The target was the ATP-dependent Clp protease adapter protein ClpS from Oscillatoriales.

Target sequence: MSVETLEKRSTVRKLAPRYRVLLHNDEFNSMEYVVQTLMQTIPSLTQPQAVSIMMEAHTNGIALVIICAQEHAEFYCETLKNHGLTSTIEPDE

Starting nanobody, numbered sequentially along its chain: QVQLQESGGGLVQPGGSLRLSCAASGSISGADAVGWYRQAPGKQREPVAISLSRILTFYAEPVKGRFTISRDNAQNKVYLQMNSLKPEDTAVYYCWLYIKATRTESWGQGTQVTVSS

Backbone model:
């Protein structure tokens, strides 16, 4: 005699896709301009964080700026490019 | 070409302090960045502390809160105060200067810092 087992429904919220905003090395703009532009574009960045991102891009050719939702990542990347910086996005997987 | 000469390295016990000095043969006020790199045996040279302006400073994560960069533009010197030293800070420390207009990097000869009991 089998007993009917209630299956508890597990509600697992899918995380919204997250994207990495990347900054590439800049051989044209001054280091100070890059830092200022990062801070103006991405309000959550502190000055020390923006300097660190710029130095990583200078030293290693590429740096992670921020991980965020796709719409914000696209906006940040487009805004950085409009100010003359080289930026790309990719899924954070 | 600006010539850079480091001094102040040496042997120190863990928890100790050292102050590195870098004398430049020319003006450092016109440089886009000045500071310090280090290279431990078998590792790549890495930035430690870089001054871009009077308020814009980079510190590598392992040294934040322990190291302080400063400069004396009148004497063309750059300093690195290193406190609470750890064995993992053992490296050759290089003074570095960057001029964006000419894309020129200048490097010192390096000074050895050894942190060991």
């Amino acid at each position: 005699m089998s007993v009917e087992t209630l299956e508890k429904r597990s509600t697992v919220r899918k995380l919204a896709p997250r994207y990495r905003v990347l900054l590439h090395n800049d051989e044209f703009n001054s280091m100070e301009y890059v830092v200022q532009t990062l801070m103006q574009t991405i309000p959550s960045l502190t000055q020390p964080q923006a300097v660190s991102i710029m130095m990583e891009a200078h030293t290693n050719g590429i740096a992670l700026v921020i991980i965020c939702a796709q719409e914000h990542a696209e906006f940040y990347c487009e805004t950085l490019k409009n100010h003359g910086l080289t930026s790309t996005i990719e899924p954070d997987e | 070409q600006v010539q850079l000469q480091e001094s102040g390295g040496g042997l120190v016990q863990p928890g100790g302090s050292l102050r590195l000095s870098c004398a430049a043969s020319g003006s450092i006020s016109g440089a886009d960045a000045v500071g310090w790199y280090r290279q431990a045996p078998g590792k790549q040279r890495e930035p430690v502390a870089i001054s871009l302006s009077r308020i814009l400073t980079f510190y590598a994560e392992p040294v934040k809160g322990r190291f302080t960069i400063s400069r004396d533009n009148a004497q063309n010197k750059v300093y690195l105060q290193m406190n609470s030293l750890k064995p993992e800070d053992t490296a050759v420390y290089y003074c570095w200067l960057y001029i964006k207009a000419t894309r020129t990097e200048s490097w010192g000869q390096g000074t050895q810092v050894t942190v060991s009991s």

All structures and binding outcomes here were predicted computationally, and none was measured.

## Step 1: Lys100Gln and Glu105Asp

The Lys100Gln/Glu105Asp variant was predicted to bind better than the starting nanobody and became the baseline. In CDR3, Lys100 had lain along target residues 27 to 30, hydrogen-bonding to the backbone of Asp26, Glu27 and Asn29; Gln100 kept only the Glu27 bond. Asp105 hydrogen-bonded to target His58, which Glu105 had merely grazed, and binder Tyr37 bonded to target Thr59. These gains may have outweighed the lost lysine contacts.

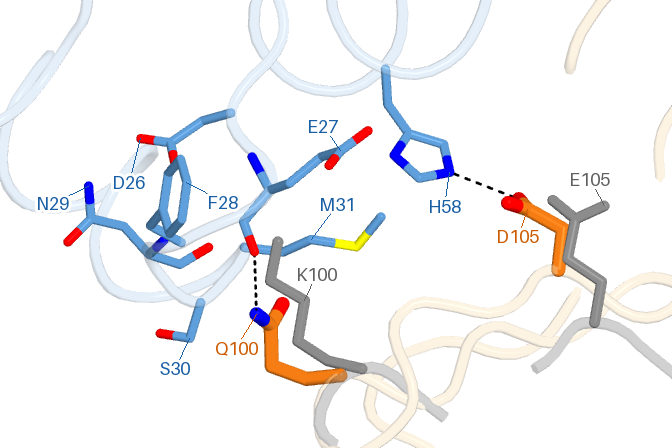
Lys100Gln and Glu105Asp, with old side chains in gray, new ones in orange and target residues, including Glu27 and His58, in blue. Each close-up shows one of several predicted models, with close polar atoms joined by dashes; only those that persist from model to model count as bonds in the text.

## Step 2: Gln100Asp and Asp105His

Gln100Asp with Asp105His was classed as sharply lowering predicted affinity and was dropped. The baseline residues had bonded to the target's Glu27 backbone and His58. The variant could not be placed reliably, leaving the fate of those bonds unknown.

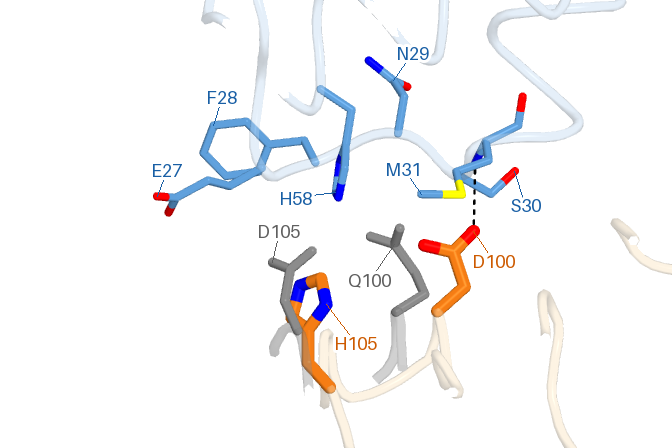
Gln100Asp and Asp105His with target residues 27 to 31 and His58.

## Step 3: Ile55Arg

With Ile55Arg, the design was expected to roughly match the baseline, which stayed unchanged. Neither side chain at this CDR2 position held a lasting contact with the target, consistent with the added charge making little difference.

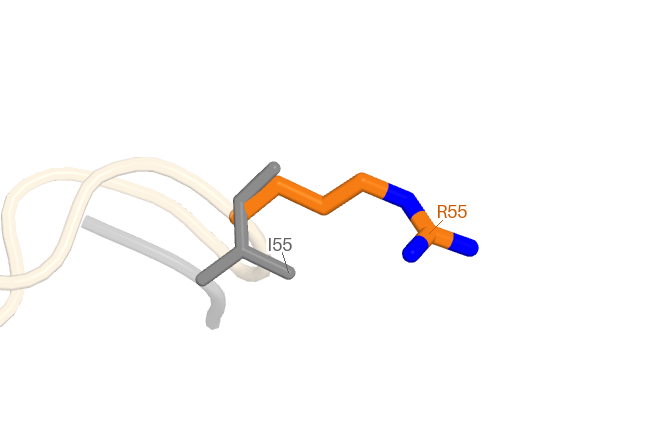
Ile55Arg, with no target residue near enough to be drawn.

## Step 4: Ile50Asn and Leu52His

The Ile50Asn/Leu52His variant performed far worse than the baseline in the predictions and was discarded. In CDR2, Ile50 had rested against target Met55, and Leu52 against target Met31, Val51 and Met54. No dependable binding geometry emerged, but polar side chains probably suited this hydrophobic, helical surface poorly.

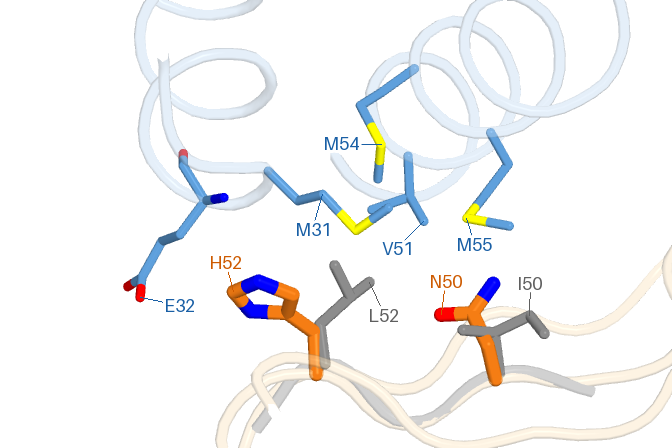
Ile50Asn and Leu52His laid onto the earlier design's pose, near target Met31, Val51, Met54 and Met55.

## Step 5: Leu52Phe and Tyr98Leu

Leu52Phe with Tyr98Leu was computed to be affinity-lowering and was not kept. Both original residues had touched target Met31, with Tyr98 in CDR3 also meeting target His58. The variant's placement was uncertain, so crowding at binder position 52 and loss of the ring at 98 remained only possible explanations.

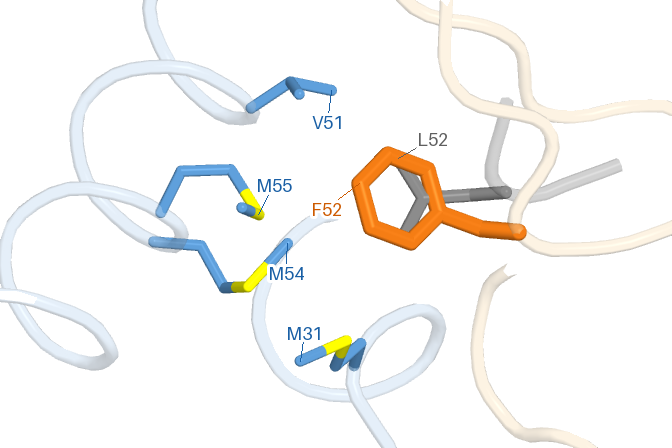
Leu52Phe with target Met31, Val51, Met54 and Met55.

## Step 6: Phe58Tyr

Adopting Phe58Tyr would have left predicted binding about level, and the baseline kept phenylalanine. Either ring at this CDR2 position lay against target Val51 and Ser52, and the added hydroxyl found no evident partner.

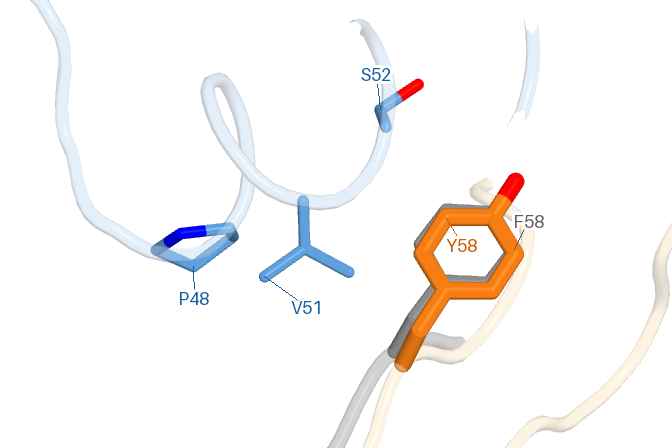
Phe58Tyr beside target Pro48, Val51 and Ser52.

## Step 7: Leu56Ile and Thr57Ile

The Leu56Ile/Thr57Ile variant bound better in the model and became the baseline. Ile56 retained leucine's contact with target Gln47 and added target Glu32, while Ile57 brushed Gln47 where threonine had made no stable contact. Binder Phe58 exchanged target Ser52 for Pro48, and binder Tyr37 lost its bond to target Thr59. CDR2 may have settled into a better fit, though neither mutation was tested alone.

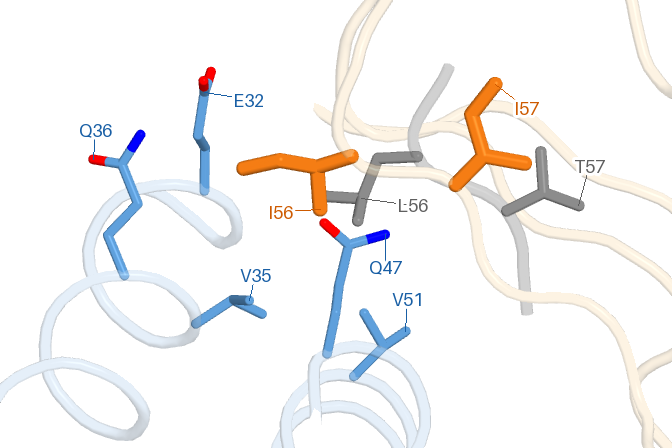
Leu56Ile and Thr57Ile near target Glu32, Val35, Gln36 and Gln47.

## Step 8: Tyr98His and Gln100Asp

Tyr98His with Gln100Asp was predicted to lower affinity and was set aside. His98 kept tyrosine's contact with target Met31 but lost target His58. Asp100 left the target's Glu27 backbone to touch Ser30 and bond to the Met31 backbone. Binder Arg103 traded its salt bridge with target Glu27 for a bond to the Asp26 backbone, and binder Ile50 lost target Met55. A smaller ring, or negative charge beside an acidic target loop, may have shifted the interface.

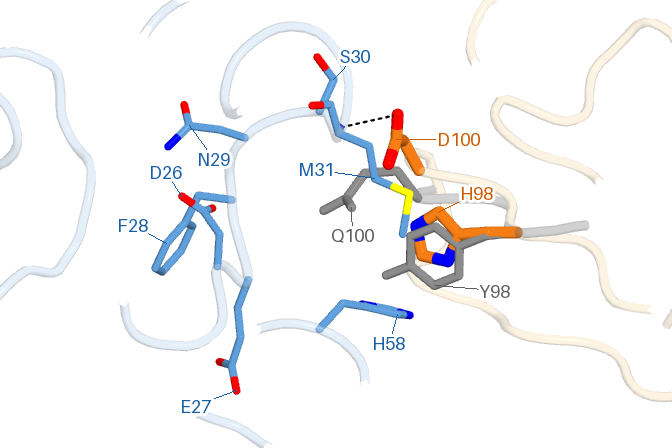
Tyr98His and Gln100Asp with target residues 26 to 31 and His58.

## Step 9: Asp32Gly

With Asp32Gly, the design was expected to outperform the baseline, and the mutation was carried forward. In CDR1, Asp32 had lacked a consistent partner, and Gly32 only skimmed target Met31. However, binder Ser53 gained a hydrogen bond to target Glu32, and binder Ile56 reached target Val35. Removing the aspartate's bulk or charge plausibly let CDR2 approach more closely.

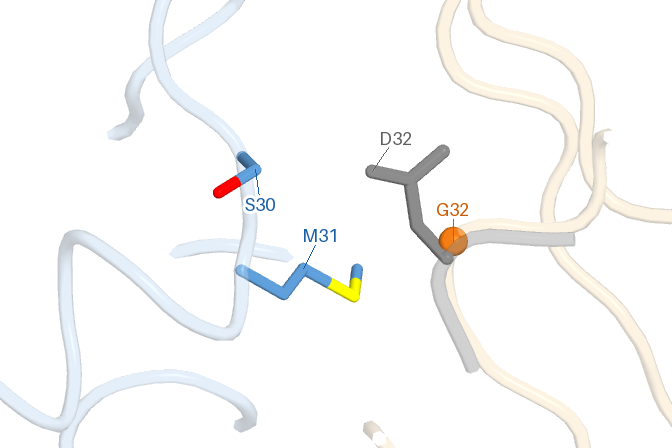
Asp32Gly beside target Ser30 and Met31.

## Step 10: Ala33Gly and Ile55Arg

The Ala33Gly/Ile55Arg variant was modelled as a better binder and replaced the baseline. Gly33 gave up alanine's faint contact with target Met31. Arg55 grazed target Gln47, as isoleucine by then did, and also target Glu32, while binder Ile56 lost target Gln36. These contacts did not explain the gain. Ile55Arg had been neutral in step 3, so Gly33 or the changed background may have mattered.

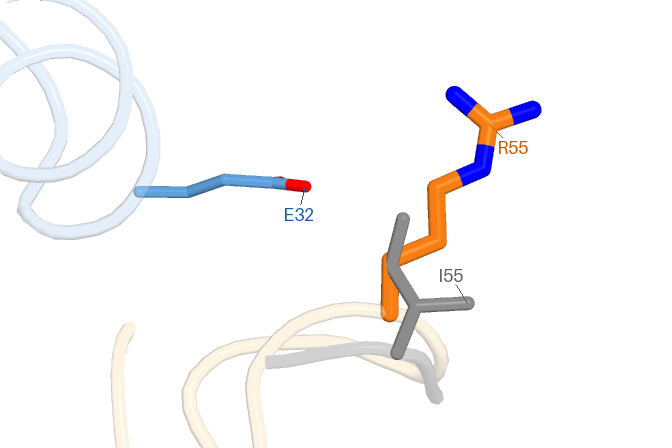
Ile55Arg near target Glu32.

## Step 11: Ile99Met

Ile99Met was computed to be affinity-preserving and was not adopted. Although it sat between two interface residues in CDR3, position 99 did not steadily engage the target with either side chain.

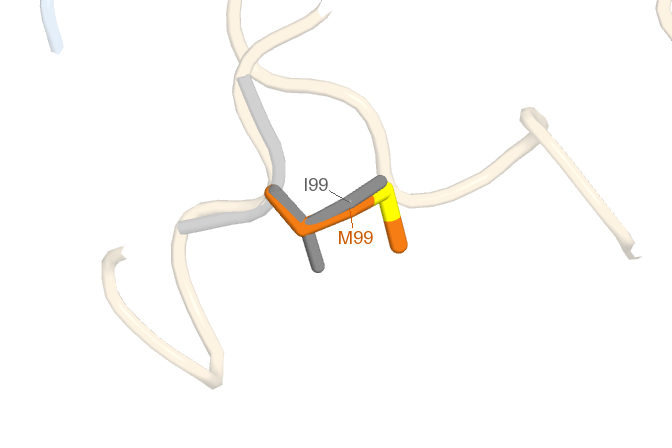
Ile99Met, with no target residue close enough to show.

## Step 12: Tyr98Gly and Asp105Glu

Taking Tyr98Gly and Asp105Glu would have given a far weaker predicted binder, so the baseline stood. Tyr98 had covered target Met31 and His58, while Asp105 both bonded to and leaned against His58. The variant had no reliable docked position. Removing the ring and lengthening the acid may have undermined both contacts with that histidine.

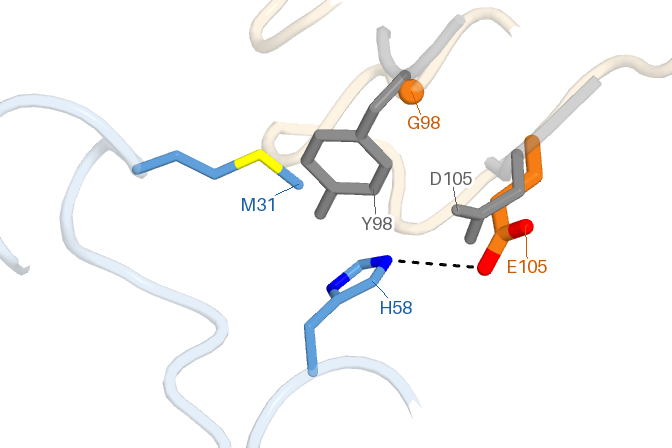
Tyr98Gly and Asp105Glu with target Met31 and His58.

## Step 13: Leu52Val and Asp105Asn

The Leu52Val/Asp105Asn variant fared far worse in the predictions and was dropped. The shorter Val52 still met target Met31 and Glu32 but, unlike leucine, did not reach Met54. Asn105 retained the hydrogen bond to target His58 without aspartate's packing, and binder Ile56 lost target Glu32. Reduced hydrophobic reach, loss of the negative charge, or both could have been responsible.

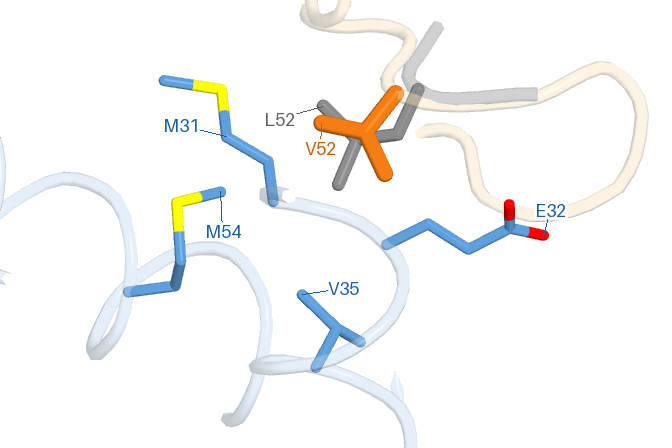
Leu52Val with target Met31, Glu32, Val35 and Met54.

## Step 14: Leu52Ile and Arg103Lys

Leu52Ile with Arg103Lys was classed as lowering predicted affinity and was not retained. Ile52 preserved leucine's contacts and added target Val35. Lys103 still lay against target Glu27 but lacked arginine's salt bridge, and a backbone hydrogen bond that binder Ile57 had by then formed with target Gln47 disappeared. The polar losses seemed to outweigh the extra packing.

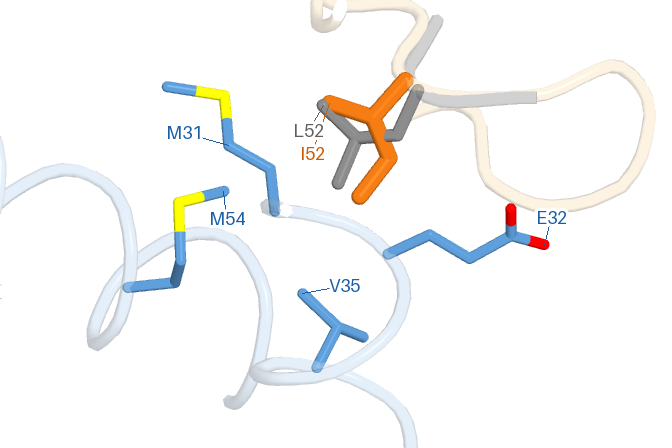
Leu52Ile with target Met31, Glu32, Val35 and Met54.

## Step 15: Phe58Tyr and Tyr98Trp

With Phe58Tyr and Tyr98Trp, the design was expected to about equal the baseline, which was kept. Tyr58 met target Pro48 and Val51 as phenylalanine had. Trp98 held target Met31 and His58 and extended to Glu27. Binder Gln100 bonded to the backbone of target Phe28, and binder Arg103 touched Phe28 but lost its salt bridge to target Glu27. Gains and losses apparently cancelled.

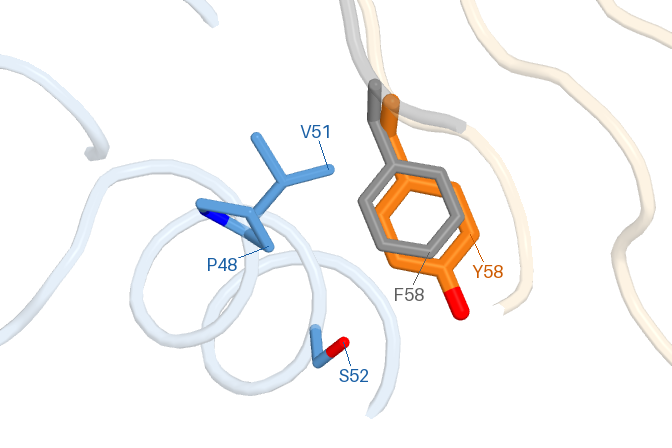
Phe58Tyr near target Pro48, Val51 and Ser52.

## Step 16: Phe58His and Tyr98Arg

The Phe58His/Tyr98Arg variant was predicted to bind worse than the baseline and was discarded. Both positions kept their packing partners, and binder Gln100 gained contacts with target Phe28 and Ser30. Arg98 formed a salt bridge to target Glu27 while binder Arg103 lost its own, suggesting competition for one carboxylate. Binder Ile57 also lost its bond to target Gln47, and binder Asp105 its packing against target His58.

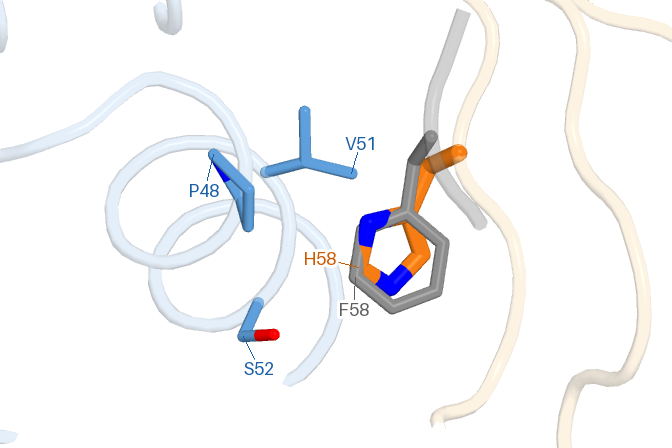
Phe58His beside target Pro48, Val51 and Ser52.

## Step 17: Ile57Ser and Asp105Thr

Ile57Ser with Asp105Thr was computed to be strongly affinity-lowering and was not kept. Ser57 preserved the backbone hydrogen bond to target Gln47, whereas Thr105 scarcely reached target His58, losing aspartate's bond and packing. This pointed toward position 105, although a contribution from Ser57 could not be excluded.

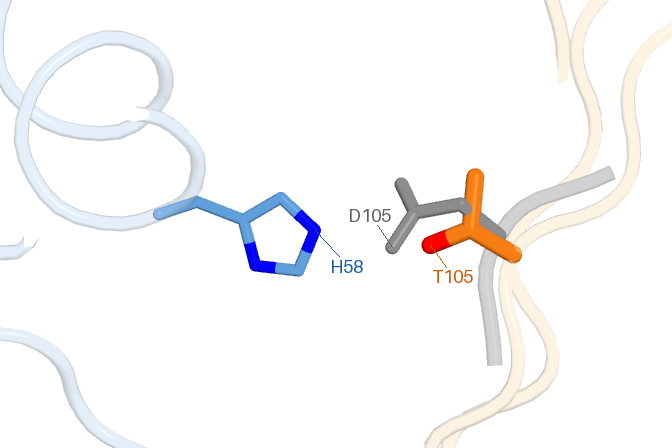
Asp105Thr beside target His58.

## The resulting design

The best design was the baseline from step 10, predicted to bind far better than the start. It carried Asp32Gly, Ala33Gly, Ile55Arg, Leu56Ile, Thr57Ile, Lys100Gln and Glu105Asp, and its interface was modelled with confidence.

Final sequence: QVQLQESGGGLVQPGGSLRLSCAASGSISGAGGVGWYRQAPGKQREPVAISLSRRIIFYAEPVKGRFTISRDNAQNKVYLQMNSLKPEDTAVYYCWLYIQATRTDSWGQGTQVTVSS

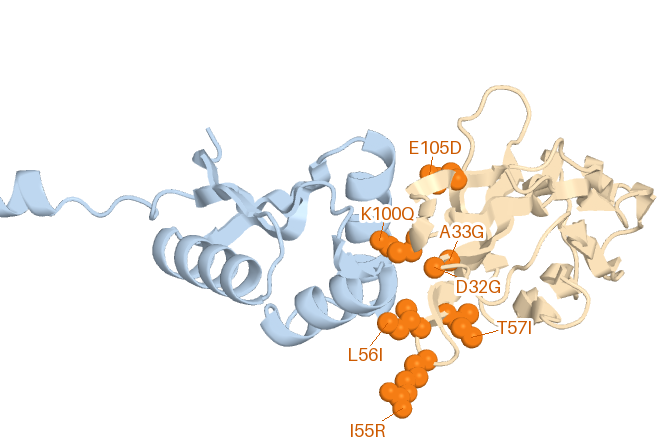
The final complex, with the target in pale blue, the binder in pale orange and side chains that differ from the start as orange spheres.

## What the predictions favored

The predictions favored hydrophobic binder side chains over the target's helices: Ile50 on Met55, Leu52 on Met31 and Met54, Ile56 on Val35, Phe58 on Pro48 and Val51, and the unvaried Trp96 on Met31 and Met55. A large aromatic at binder position 98 suited target Met31 and His58. Tryptophan there and tyrosine at 58 were tolerated without gain.

Around that core, the favored polar links ran from binder Ser53 to target Glu32, the binder's Ile57 backbone to target Gln47, binder Gln100 and Arg103 to the backbone and carboxylate of target Glu27, respectively, and binder Asp105 to target His58. Glycine at binder position 32 was the only improvement isolated by a single mutation.

Every setback involved paired mutations, so the cautions for individual binder positions remained inferences. The predictions argued against polar residues at 50 and 52, reshaping Leu52, giving up the large ring at 98, placing aspartate at 100, and replacing Arg103 or Asp105, even with close chemical relatives.